# Designing a nanobody against a DUF6948 domain-containing protein

Target, a DUF6948 domain-containing protein: MTIIDDLKKTINDLQEVINEKKDENNLEQYEYVIVRTYSSGVFAGYLISNENREITLKQARRIWYWAGAASLSQLAMEGTSKPEECKFPCPVDKIVLSLGSNDAEIISVTKKAKKSIEEVKEWKA

Starting nanobody (both chains numbered sequentially): EVQLVESGGGVVQPGGSLRLSCVASRIDIRNHGMAWYRQTPGNQRDWLATIDSEGDTSYADSVKGRFTVSRDNAKNTVYLQMNSLRPEDTALYYCRDLQDGYWGQGTLVTVSS

Predicted complex (target, then binder):
């Protein structure tokens, strides 16, 4: 590769990074999901990417403990009937979940359930 | 190999309409959020519309009221109905699988007076 070809690739790579950052800031374009991982826990948030054995979420709330749903499936479809008993810490702006060789579940969340999950009060010490 | 194939692009006069299709193969999109983007040369891809697996939609302000995204899961297909087209809508239009990050190759829409 010539020096010019190397510079062109670098410019293209930088532009791609810039475009990805802009897209990540507009959350309306992404799907809201629950992710259950093997070793990193359970989160609800906007699915930014799922590639290279990494799941990236924005405005992600850890589901430390939930009540008012028999399963994560029910939580994703209906939300919680007992929001005061749930323990959802404050949302983090961005989290990257490294899966390694393990699996994760990505569960679509209904509009009703998203509202329920977002309305759970922040669990604080 | 997974493929998303857009079609329906073409040349149309301002005020016209087009319907874009995105057919997925070797991936089942029934439980995936899907989205449409567009890109002009030398610029970043701009988000236009999203449809989640439950059929709920959202739109960028620039296309709200003019564009409608829909899905037909039996045909493994997502659509973008584009009405009241303007010259600034001229772009390469892409669909995207939001769960796994796949992109189509794009279909060209030209709106010229």
């Amino acid at each position: 590769m010539t020096i010019i070809d190397d510079l062109k690739k670098t410019i293209n790579d930088l532009q791609e990074v810039i475009n990805e950052k802009k897209d990540e800031n507009n959350l309306e374009q992404y799907e809201y999901v629950i992710v259950r991982t093997y070793s990193s826990g359970v989160f609800a948030g906007y699915l930014i990417s799922n590639e290279n054995r990494e799941i990236t979420l924005k405005q992600a709330r850890r589901i430390w403990y939930w009540a008012g749903a028999a399963s994560l499936s029910q939580l994703a479809m209906e939300g919680t009937s007992k929001p005061e008993e749930c323990k959802f810490p404050c949302p983090v702006d961005k989290i990257v979940l490294s899966l390694g060789s393990n699996d994760a579940e990505i569960i679509s969340v209904t509009k009703k359930a998203k509202k329920s999950i977002e309305e759970v009060k922040e669990w604080k010490a | 190999e997974v493929q998303l194939v857009e079609s329906g692009g073409g040349v149309v006069q301002p005020g016209g309409s087009l319907r874009l299709s995105c057919v997925a193969s070797r991936i089942d999109i029934r439980n995936h959020g899907m989205a449409w983007y567009r890109q002009t040369p030398g610029n970043q891809r701009d988000w236009l519309a999203t449809i989640d697996s439950e059929g709920d939609t959202s739109y960028a302000d620039s296309v709200k009221g003019r564009f409608t995204v829909s899905r037909d899961n039996a045909k493994n297909t997502v659509y973008l109905q584009m009405n009241s087209l303007r010259p600034e809508d001229t772009a390469l239009y892409y669909c995207r699988d939001l769960q796994d990050g796949y992109w189509g190759q794009g279909t060209l829409v030209t709106v010229s007076s």

All structures and binding effects described here are computed, not measured.

## The CDR2 and CDR3 loops

Problem: The starting nanobody is the first template, meaning the best design so far. How does the CDR3 swap R96V fare?

Solution: It ranks worse, so the template stays. Binder R96 only grazes target Y30, yet with valine the nanobody cannot be placed confidently. So faint a contact does not explain the drop.

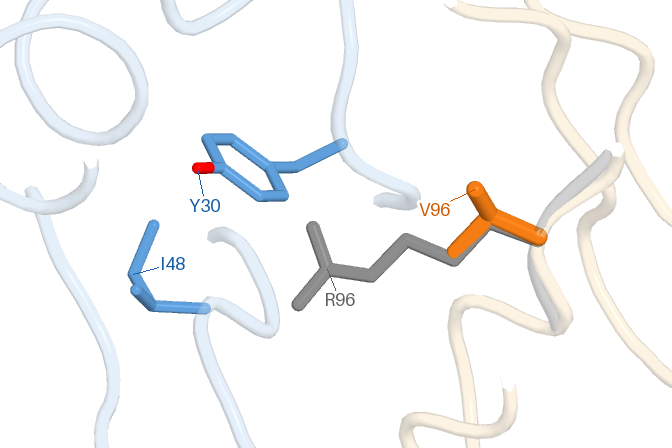
R96V overlaid on the template's pose near target Y30 and I48, with the old side chain gray, the new one orange and target residues blue. Only one of the repeated predictions is pictured each time, with dashes for its possible hydrogen bonds; only those that persist from model to model count as bonds in the text.

Problem: What does D52F do in CDR2?

Solution: It is predicted to strengthen binding and becomes the template. Both side chains lie against target E31, so removing the acid may ease repulsion. The pose shifts: binder E54 and D56 engage target K111, and binder Q99 hydrogen-bonds to the backbone of target I106. Contacts with target K22 and N50, from binder Q44 and D100 respectively, are lost.

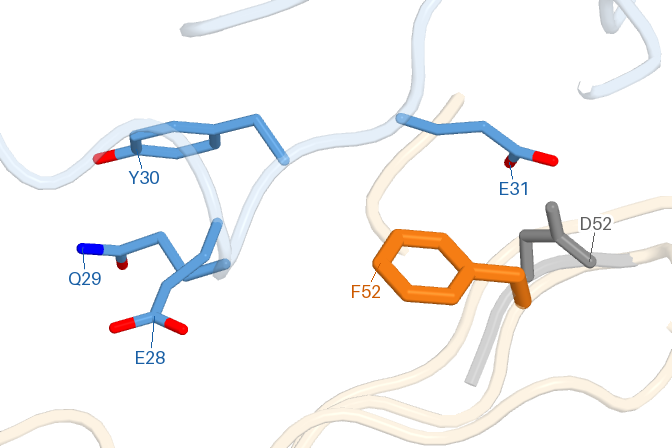
D52F beside target E28, Q29, Y30 and E31.

Problem: How does D56L/L98F, spanning CDR2 and CDR3, compare?

Solution: This candidate scores far below the template and has no reliable pose. Binder D56 forms a salt bridge with target K111 that leucine cannot make, while binder L98 only brushes target Q29 and L47. Lost charge pairing or added bulk could be responsible.

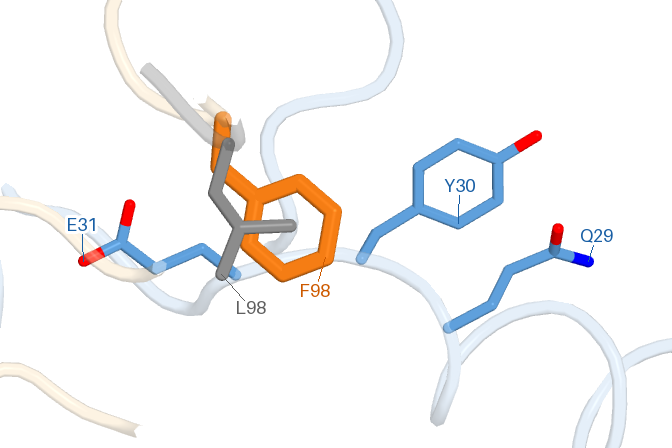
L98F near target Q29, Y30 and E31.

Problem: What follows from S53H/S58Y in CDR2?

Solution: The calculation strongly disfavors it. In the template, binder S53 hydrogen-bonds to target E31, and binder S58 to the backbone of target E28. With rings replacing both small side chains, no convincing pose emerges, and neither swap can be singled out.

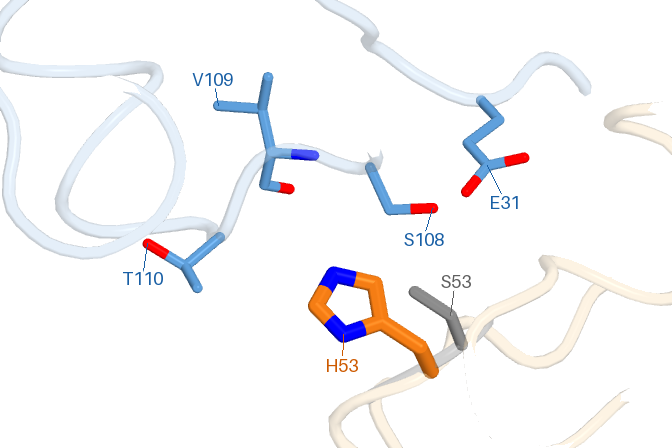
S53H near target E31, S108, V109 and T110.

Problem: How does an acid fare in CDR3, with R96D?

Solution: It comes out far behind in the prediction, with an uncertain placement. Binder R96 now just skims target I48 and S49. Since valine also ranks worse here, arginine may contribute through its charge or by supporting the loop.

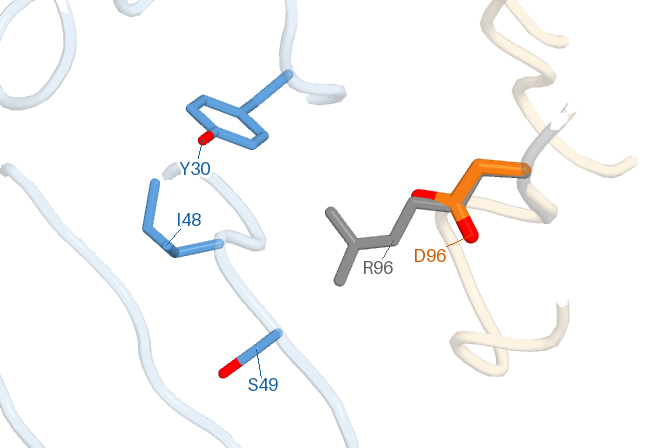
R96D overlaid on the template's pose near target Y30, I48 and S49.

Problem: What about two hydrophobic swaps, T50L/R96I, in CDR2 and CDR3?

Solution: The pair ranks far worse and yields no trustworthy pose. Binder T50 rests on target Q29 and hydrogen-bonds to its backbone, which a leucine side chain cannot do. The lightly touching R96 goes too, so the cause is unresolved.

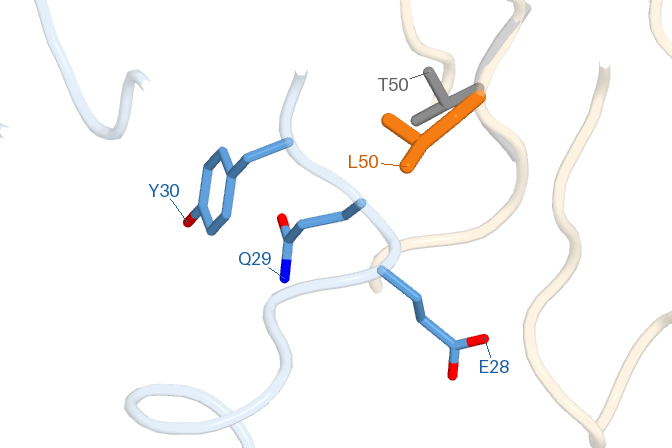
T50L overlaid on the template's pose near target E28, Q29 and Y30.

## Around target E28, E31 and S108

Problem: How does S53F/Q99R, in CDR2 and CDR3, rank?

Solution: It scores above the template and replaces it. Binder residue 53 trades hydrogen bonds with target E31 for packing against S108, V109 and T110. Binder R99 forms a salt bridge with E31, hydrogen-bonds to S108 and still rests on I106, though glutamine's bonds to N50 and the I106 backbone go. Both the broad ring and the complementary charge may help.

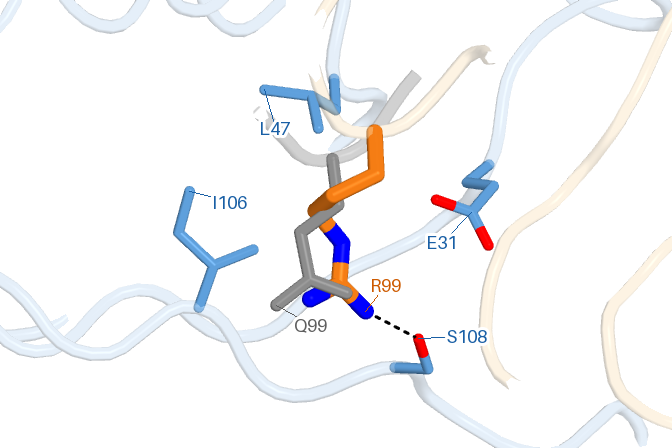
Q99R among target E31, L47, I106 and S108.

Problem: What is the effect of S58N in CDR2?

Solution: The calculation favors it, and it is carried forward. Asparagine keeps serine's hydrogen bond to the backbone of target E28 and also packs against that residue. A little more reach, still polar, seems to suit this spot.

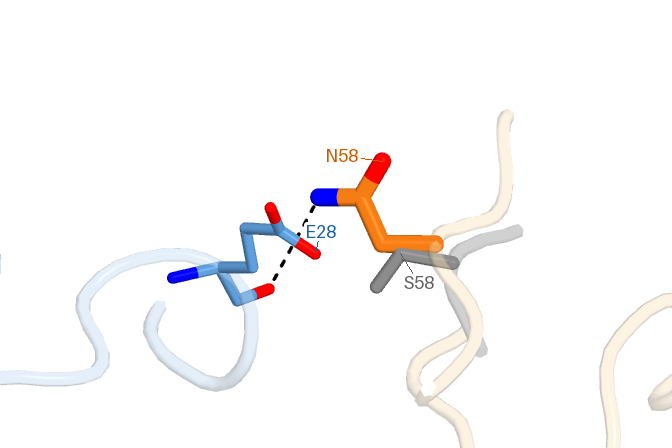
S58N next to target E28.

Problem: What happens with an aromatic swap in CDR3, R96Y?

Solution: It is predicted to weaken binding. Where arginine grazes target Y30 and I48, tyrosine packs against and hydrogen-bonds to target K22. Binder R99 gains a backbone bond to target N50, but binder L98 leaves target E31. New contacts do not guarantee a better design.

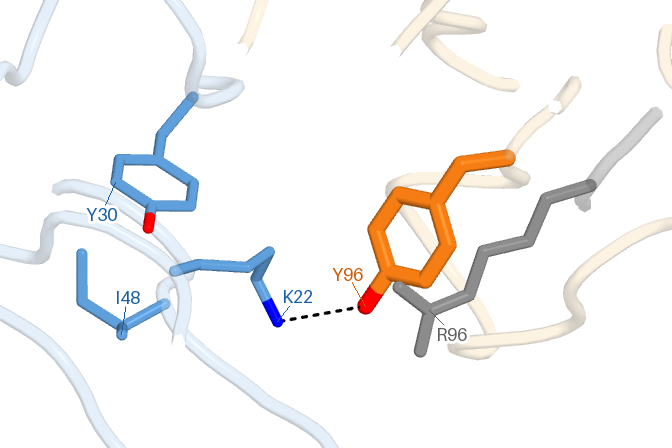
R96Y near target K22, Y30 and I48.

Problem: How do smaller side chains fare in CDR1 and CDR2, with N31G/F53S?

Solution: The candidate ranks worse. Binder G31 keeps asparagine's backbone bond to target S108, but binder S53 offers only a hydrogen bond to S108 where phenylalanine covers M77, S108, V109 and T110. Binder D100 regains target N50, while binder E54 and L98 lose target K111 and E31 respectively. Lost packing is a plausible cause.

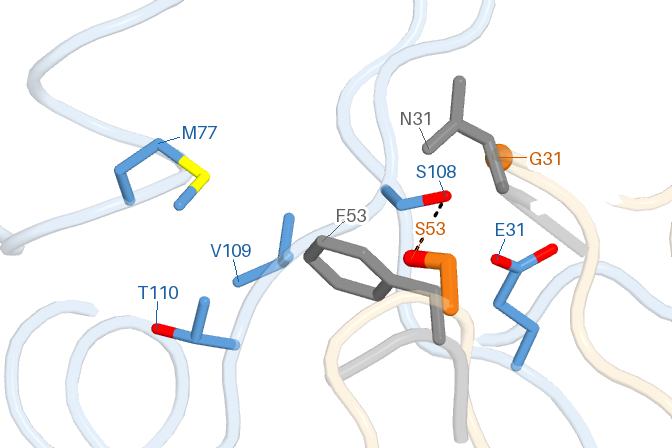
N31G/F53S near target E31, M77, S108, V109 and T110.

Problem: What does F52M/F53Y do in CDR2?

Solution: It scores below the template. Methionine lies against target E31 as phenylalanine does, but binder Y53 retains only S108 of the target patch. Its hydroxyl may fit poorly there, though the methionine could also contribute.

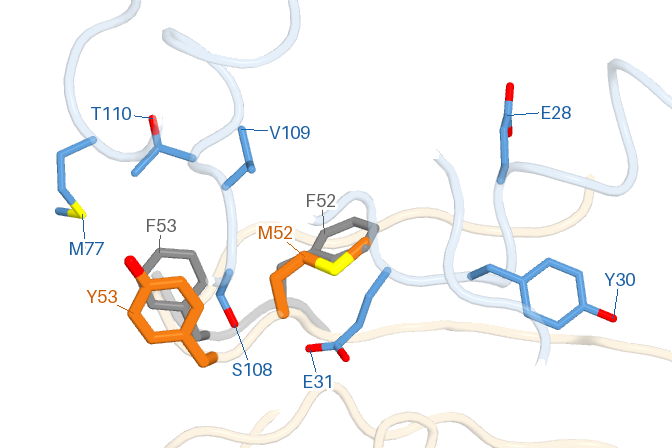
F52M/F53Y near target E28, E31, M77 and S108 through T110.

Problem: How does F53I/D56G in CDR2 compare?

Solution: It falls far behind in the prediction. Binder I53 keeps target S108 and T110 but loses M77 and V109. Binder residue 56 hardly reaches target K111 before or after, while binder F52, T57 and N58 gain contacts with it. Reduced packing or a glycine-loosened loop may outweigh those gains.

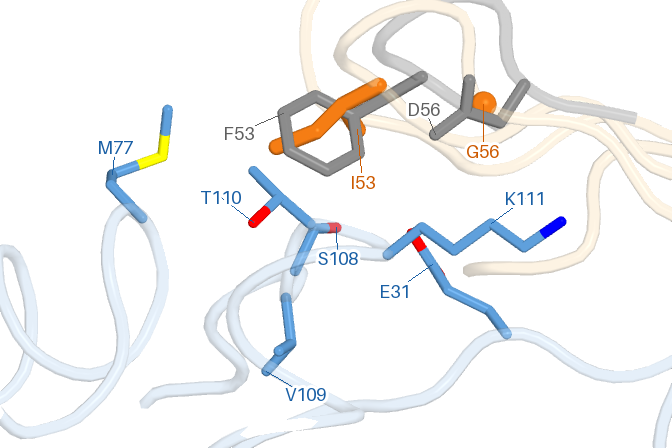
F53I/D56G near target M77, S108 through T110, and K111.

## Across the face from target E28 to K114

Problem: What comes of T50K/G101M, in CDR2 and CDR3?

Solution: It comes out ahead in the prediction and becomes the template. Binder K50 gives up threonine's contacts with target Q29 for packing and a salt bridge with E28, plus hydrogen bonds to the E28 and Y30 backbones. Binder M101 rests on target L47 and I48, where glycine has no lasting contact. Binder F52 moves from target E31 to T110, K111 and K114, and binder N58 releases E28. Charge pairing and hydrophobic packing could both contribute.

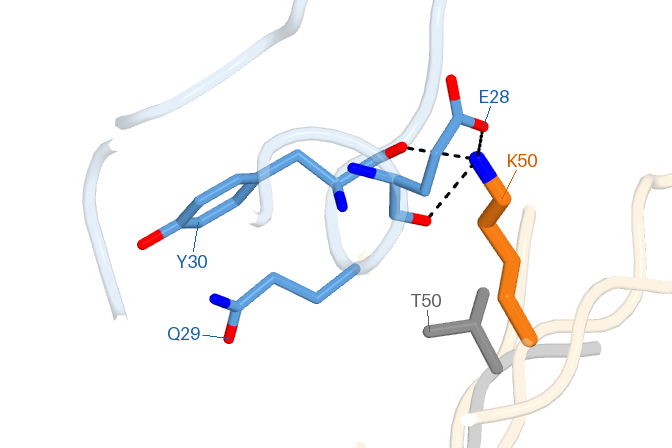
T50K beside target E28, Q29 and Y30.

Problem: How does F52W/E54D in CDR2 fare?

Solution: It ranks about level, so the template stays. Tryptophan adds target Y32 and V109 to phenylalanine's contacts. The shorter binder D54 loses the bond to target K111's backbone and scarcely reaches T110, and binder K50 loses its salt bridge. Gains and losses may cancel.

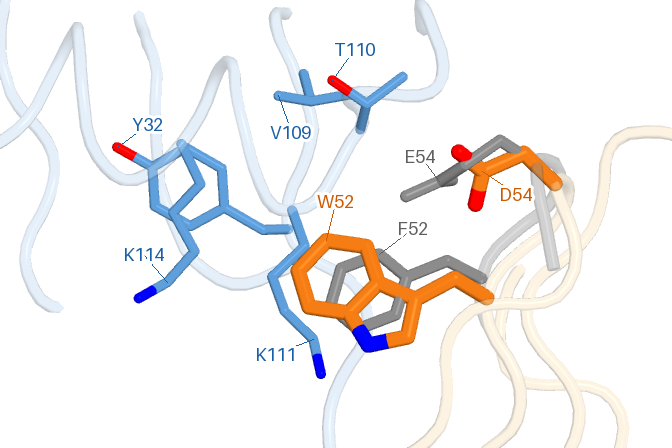
F52W/E54D near target Y32, V109, T110, K111 and K114.

Problem: What is the effect of N31H/L98E, in CDR1 and CDR3?

Solution: It is strongly disfavored by the calculation, with no dependable pose. In the template, binder N31 bonds through its backbone to target S108, and binder L98 lies against target E31. Glutamate there might repel E31, but histidine's part is unknown.

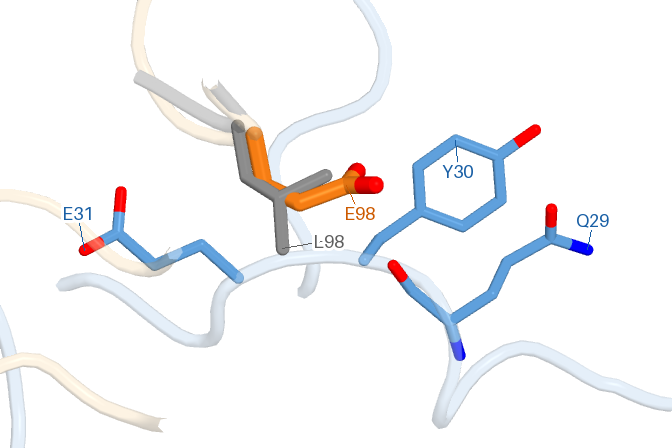
L98E overlaid on the template's pose near target Q29, Y30 and E31.

Problem: How does K50R/D56M in CDR2 rank?

Solution: It scores far below the template. Binder R50 keeps the bond to target Y30's backbone but abandons E28 to pair with E31, and binder R99 loses its own salt bridge there. The arginines may compete for one acid. Binder M56 still touches target K111, but lacks aspartate's complementary charge.

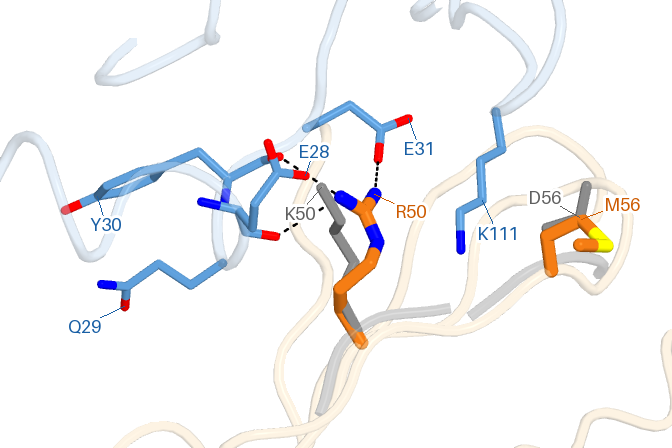
K50R/D56M near target E28, Q29, Y30, E31 and K111.

## What the target wants from a binder

The best design carries T50K/D52F/S53F/S58N/Q99R/G101M. It ranks far better than the start, and its predicted interface is confident.

Its sequence: EVQLVESGGGVVQPGGSLRLSCVASRIDIRNHGMAWYRQTPGNQRDWLAKIFFEGDTNYADSVKGRFTVSRDNAKNTVYLQMNSLRPEDTALYYCRDLRDMYWGQGTLVTVSS

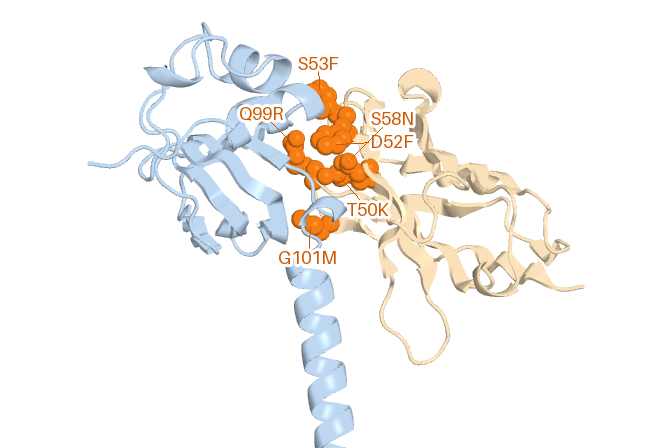
The final complex, with the target pale blue, the binder pale orange and side chains that differ from the start as orange spheres.

The predictions favor a separate positive partner for each of two target acids: binder K50 for E28 and binder R99 for E31. They also favor hydrophobic packing, with binder F52 against target T110, K111 and K114, binder F53 over M77 and S108 through T110, and binder M101 on L47 and I48. Binder framework residues Y37 and W47 hold target Q29 from start to finish. Only D52F and S58N show a benefit on their own; the other retained swaps arrive in pairs.

The predictions also favor keeping binder R96, despite its sparse contacts, along with D56 near target K111 and L98 against target E31. They argue against acids facing E31, arginine at binder position 50, and serine, tyrosine or isoleucine in place of binder F53, though much of this evidence comes from paired swaps.